Side-chain swaps in a minibinder against an Activator of Hsp90 ATPase 1 family protein

The target is an Activator of Hsp90 ATPase 1 family protein from the Microgenomates group.

Target sequence, possibly a single domain: MSVIRQSYIIHGTVGKVWEAMMDPAGPTKLFREMARFKNLEIKPKKTWVQFCWMGKQTKPSRVQISLTYENQRTYIDLLHEDVPDNDRDKINKLWKDSYFGPLRDWVERNSPVVRVGFGY

Starting binder sequence: SEEALRRFRQALAEALEKVYGEDFSEVLGMSADELMAALKIVAYDPKKFDKVYPIVDPALEDYLFGEEDQ

All structures here are modeled, and every effect on binding is a prediction drawn from them rather than a measurement.

The first variant carries A43V, in the binder's third helix, where A43 only grazes the target's K29 and L30. This variant is predicted to lose affinity, and the swap is dropped. The model cannot place it on the target with confidence. Valine branches close to the backbone and suits helices less well than alanine, which may matter at this position.

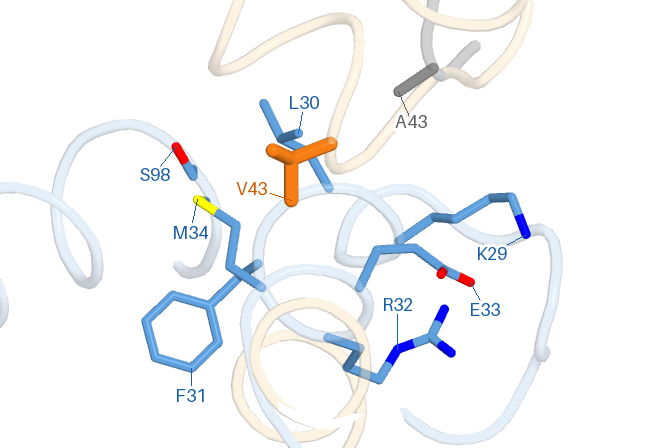
A43V laid onto the earlier design's pose near target K29, L30 and E33, with the old side chain in gray, the new one in orange and target residues in blue. Here and below, any dashes link polar atoms that lie close in one sampled model; the text counts only contacts that most of the models share.

F65M alters the binder's fourth helix, where F65 rests against the target's M54, G55, D87 and I91. Relative to the best design so far, predicted binding deteriorates, so F65 stays. No reliable pose emerges. Methionine is also hydrophobic, but a flexible chain probably covers this patch less well than a broad, rigid ring.

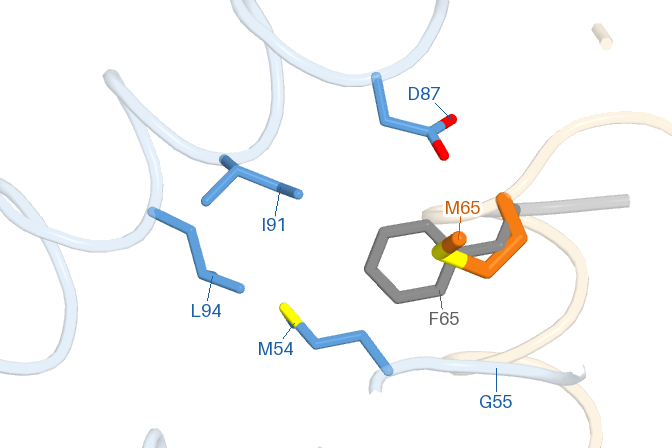
F65M with target M54, G55, D87, I91 and L94.

F49Y adds a hydroxyl to a ring in the fourth helix that lies against the target's K29, L30 and E33. In comparison to the best design so far, the binder carrying F49Y shows a loss of predicted affinity, and F49 is retained. The variant's placement is uncertain. The site may lack room for the hydroxyl, or bury it without a hydrogen-bonding partner.

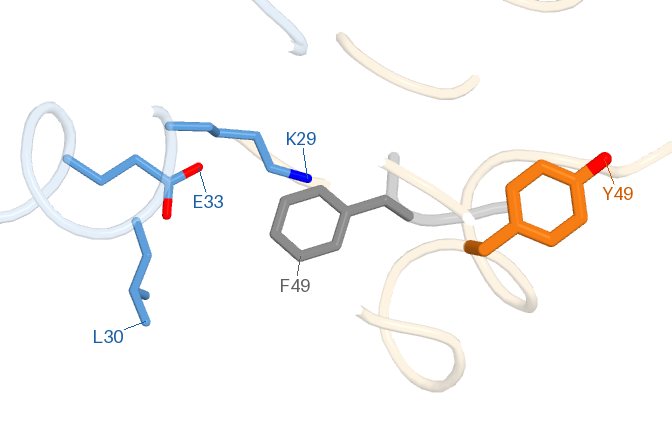
F49Y with target K29, L30 and E33.

K40L replaces a lysine in the third helix that contacts the target's P102. Against the target, this variant is predicted to perform far better than the starting binder, and it becomes the best design so far. L40 keeps the P102 contact and also reaches the target's L30, while the binder's I41 gains contact with target F118. Leucine likely fits between these nonpolar residues without the cost of partly burying a charge.

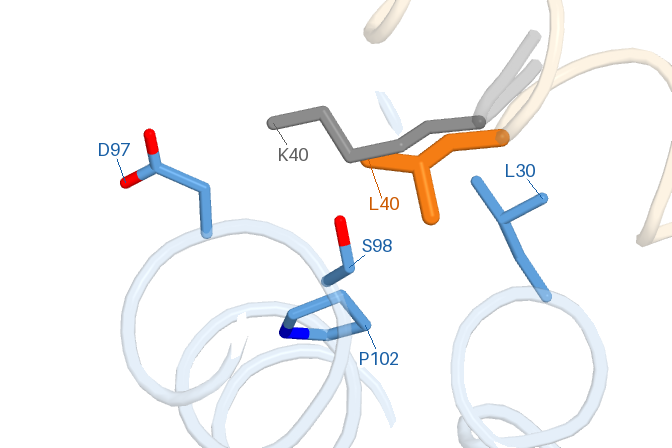
K40L with target L30, D97, S98 and P102.

The next variant is Y44P+D50P. In the third helix, Y44 lies against the target's W106 and P112; in the fourth, D50 forms a salt bridge with target K29, although it is also near the negatively charged E33. The variant loses a great deal of predicted affinity and is discarded. It has no dependable pose. The prolines remove an aromatic ring and a charge pair, and either could distort its helix, so the loss cannot be assigned to one swap.

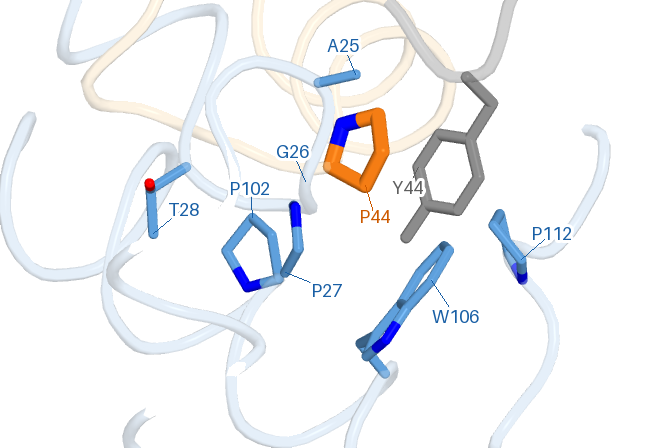
Y44P laid onto the earlier design's pose, with target P27, P102, W106 and P112.

P46E changes the proline at the start of the fourth helix, which touches the target's A25. Modeled binding deteriorates sharply relative to the best design so far, and P46 is kept. The model finds no convincing arrangement for the complex. Proline is well suited to the start of a helix, and here it probably fixes the local backbone while offering A25 a small nonpolar surface that glutamate cannot match.

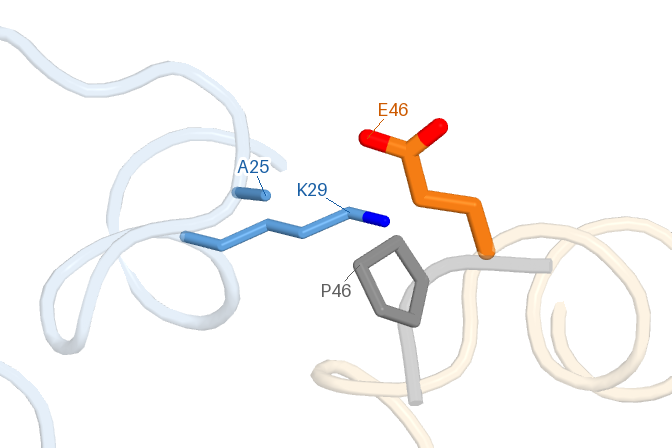
P46E with target A25 and K29.

In A43E+L60D, the binder's A43 has only marginal contact with target K29, while L60, in the fourth helix, leans on target M34. Compared with the best design so far, this binder shows a large loss of predicted affinity, and neither swap is kept. Its position on the target is unresolved. An aspartate beside the nonpolar M34 is a plausible cause, but the glutamate at 43 may contribute as well.

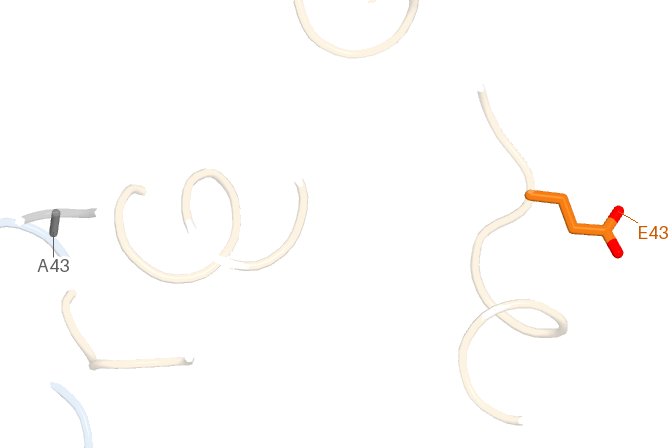
A43E laid onto the earlier design's pose, with no target residue close enough to be drawn.

D33T+A37L makes both of its changes in the third helix. The binder's D33 forms a salt bridge with target K93 and sits near the like-charged D97, whereas A37 has no stable contact with the target. The variant is expected to perform far worse than the best design so far and is set aside. No trustworthy pose is obtained. Loss of the salt bridge, crowding by the larger leucine, or both could be responsible.

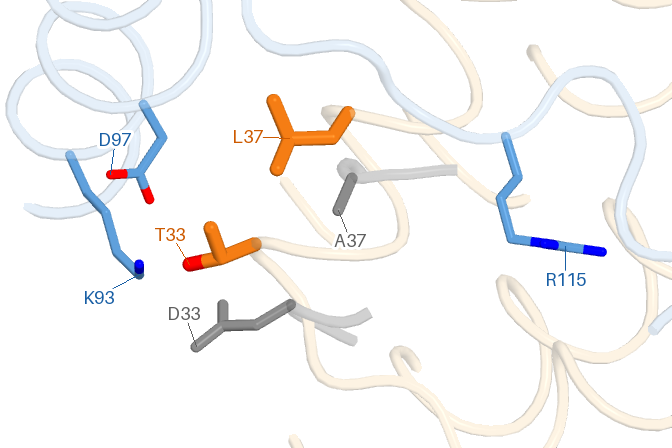
D33T+A37L with target K93, D97 and R115.

L40F enlarges the binder residue lying between the target's L30 and P102. This variant loses much of its predicted affinity, so L40 remains. The model cannot settle on a binding position. Taken with the lysine result, this suggests that the site selects for shape as well as hydrophobicity, accepting leucine more readily than a charged chain or a bulky ring.

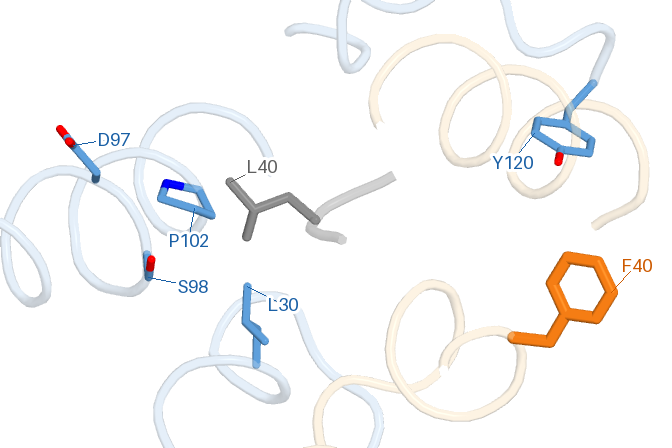
L40F laid onto the earlier design's pose, with target L30, D97, S98 and P102.

D57K reverses a charge in the fourth helix, where D57 makes no lasting contact with the target. Relative to the best design so far, predicted binding improves, and the swap is carried forward. K57 just reaches the target's E33, and the binder's L40 picks up contact with target S98. The direct contact is marginal, so the benefit may come from placing a positive charge instead of a negative one near E33.

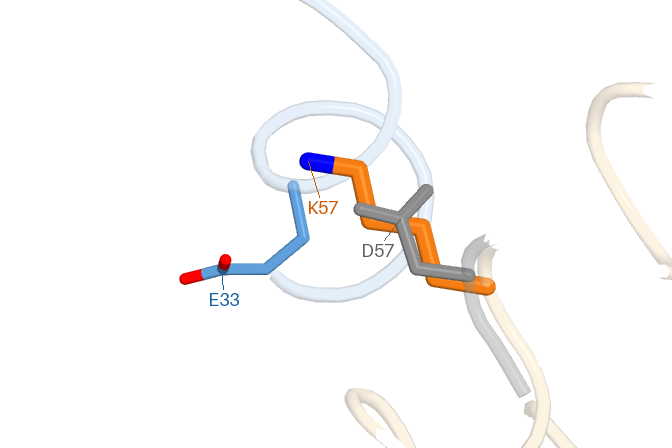
D57K with target E33.

F24D lies in the loop after the binder's first helix, where F24 rests on the target's F118. In comparison to the best design so far, the binder carrying F24D shows lower computed affinity, and the swap is rejected. D24 holds no steady contact with the target, and the binder's L40 loses its contact with S98. Removing the aromatic contact may explain the loss, though the ring could also support the binder's own fold.

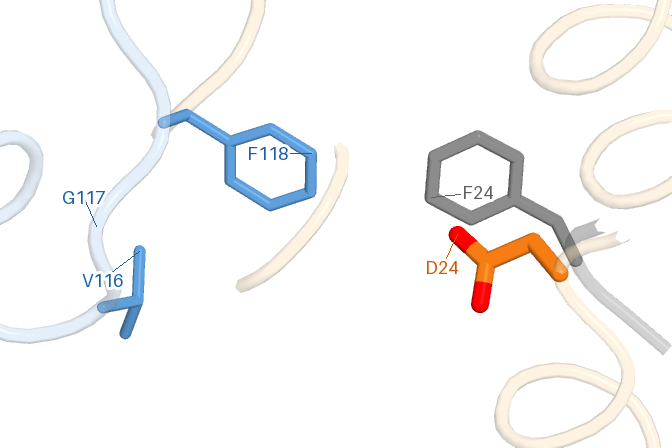
F24D with target V116, G117 and F118.

L60M+E61M changes neighboring residues in the fourth helix, where L60 contacts the target's M34 and E61 only brushes it. Against the target, this variant is predicted to perform better than the best design so far, and both swaps are adopted. Both methionines pack against M34, and the binder's F65 gains contact with target L94. Flexible nonpolar chains probably enclose M34 better than a pair that includes glutamate, but their separate contributions are unknown.

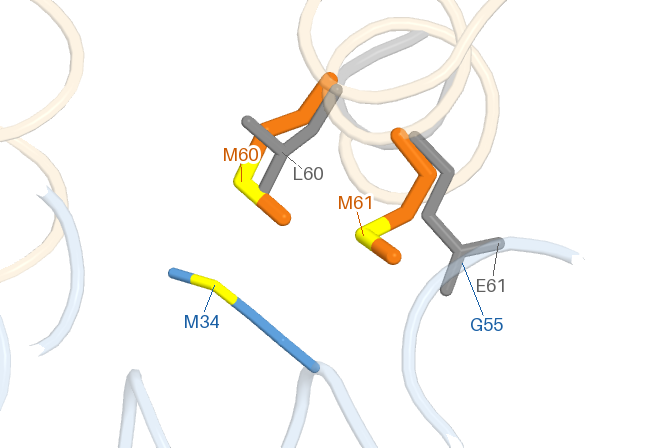
L60M+E61M with target M34 and G55.

E17N+Y20F alters the binder's first helix, where neither residue has a persistent target contact at this stage. The variant roughly keeps its predicted affinity, and the best design so far stands. N17 and F20 likewise make no stable contact, which is consistent with these positions lying outside the working interface.

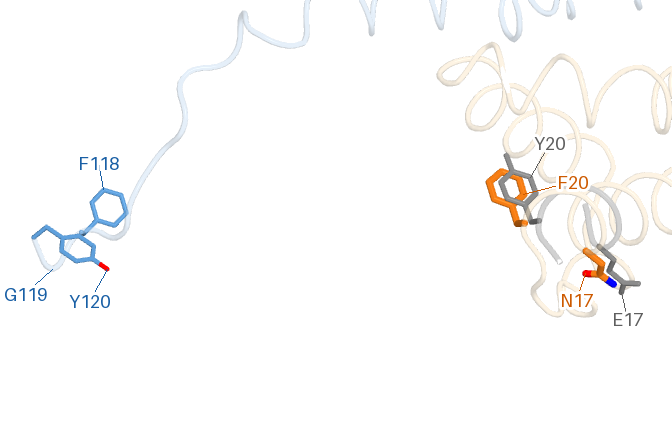
E17N+Y20F with target F118, G119 and Y120.

A43Q+Y53M spans the third and fourth helices. The binder's A43 grazes target K29, while Y53 lies against target L30 and E33 and hydrogen-bonds to the E33 backbone. Modeled binding improves relative to the best design so far, and both swaps are carried forward. Q43 hydrogen-bonds to the backbone of the target's P27 and L30 and packs against P27. M53 still touches E33 but gives up the tyrosine's hydrogen bond and L30 contact.

The surrounding contacts also shift: the binder's K57 now forms a salt bridge with E33, M60 moves from M34 to L30, and L64 loses contact with target L94. Glutamine's long, neutral side chain can donate hydrogen bonds to backbone carbonyls, which valine and glutamate cannot, and the slimmer M53 may make room for K57. Either swap, or both, could account for the gain.

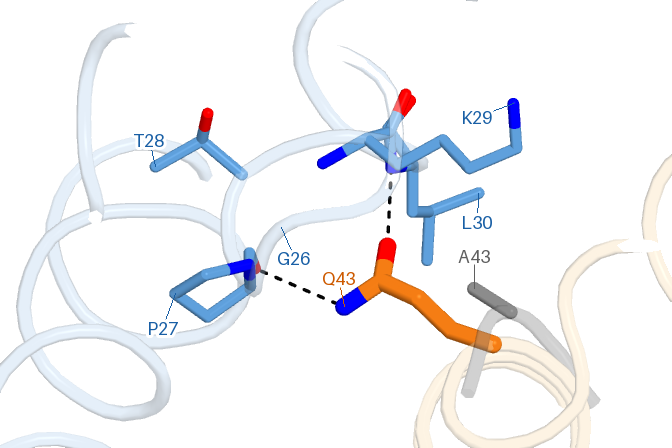
A43Q with target G26, P27, T28, K29 and L30.

D33R+K57N changes two charged binder residues. D33 pairs with the target's K93, and K57 forms both a salt bridge with the target's E33 and a hydrogen bond to its backbone. Compared with the best design so far, this binder shows a loss of predicted affinity and is not kept. R33 puts a positive charge beside K93, and N57 retains the backbone hydrogen bond without the salt bridge. Weaker charge complementarity is the likely cause, although the two effects are not separated.

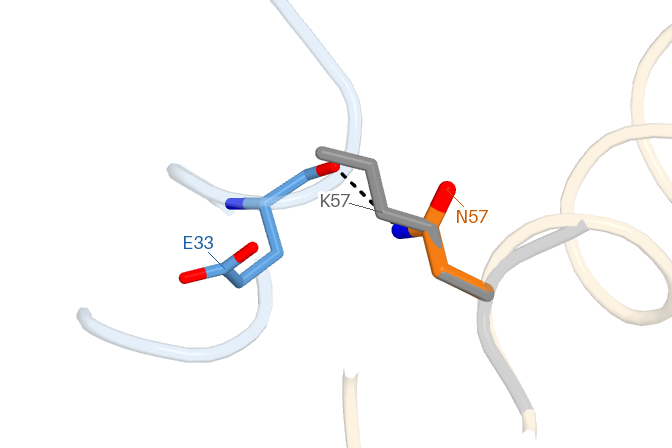
K57N beside target E33, with the old binder laid onto the new pose.

Y20F, on its own, removes the hydroxyl from a first-helix tyrosine that has no steady target contact. The variant is predicted to perform about on par with the best design so far, which is retained. F20 also forms no lasting contact, so the hydroxyl appears to matter little here.

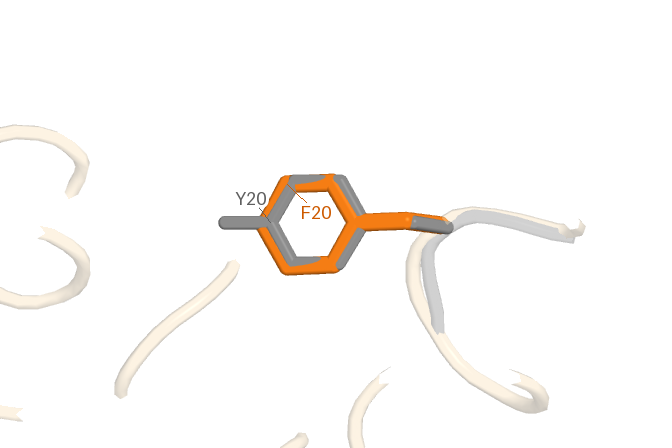
Y20F, with no target residue close enough to be drawn.

The best design overall carries K40L+A43Q+Y53M+D57K+L60M+E61M. It is predicted to bind far better than the starting binder, and its interface is modeled with confidence.

Final binder sequence: SEEALRRFRQALAEALEKVYGEDFSEVLGMSADELMAALLIVQYDPKKFDKVMPIVKPAMMDYLFGEEDQ

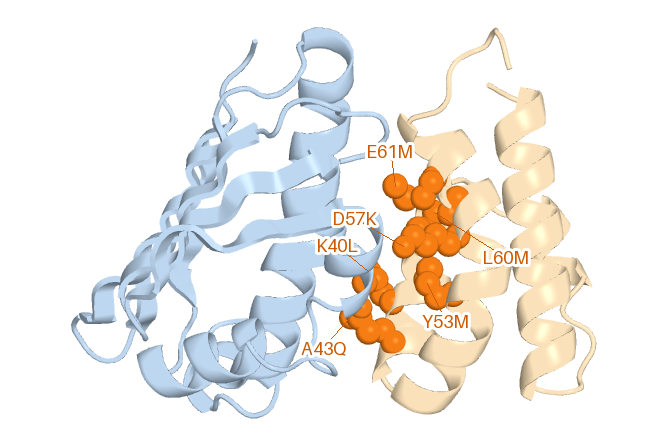
The final complex, with the target in pale blue, the binder in pale orange and the side chains that differ from the start as orange spheres.

The predictions favor a binder whose third and fourth helices cover the target's L30 and M34 with well-fitted nonpolar side chains. Leucine at binder position 40, between L30 and P102, gives the largest predicted gain, and L39, F49 and M60 also contact L30. The binder's M61 covers M34, and its M53 lies against E33. Toward the edges, the favored design keeps P46 against the target's A25, Y44 against W106, and F65 against M54, G55, I91 and L94, with the backbone of L64 hydrogen-bonded to K90.

Around this core, the predictions favor complementary polar groups: glutamine at binder position 43 for the target backbone at P27 and L30, lysine at 57 for E33, and aspartates at 33 and 50 for K93 and K29. The support for Q43, M53, M60, M61, D33, Y44 and D50 comes from paired swaps and is therefore less direct. Binder positions 17 and 20 tolerate the swaps tried.

The predictions disfavor lysine or phenylalanine at binder position 40, valine at 43, glutamate at 46, tyrosine at 49, methionine at 65 and aspartate at 24, even though F24 is not among the final design's steady contacts. The paired swaps also argue against prolines at 44 and 50, acidic residues at 43 and 60, and breaking the salt bridges to the target's K93 and E33.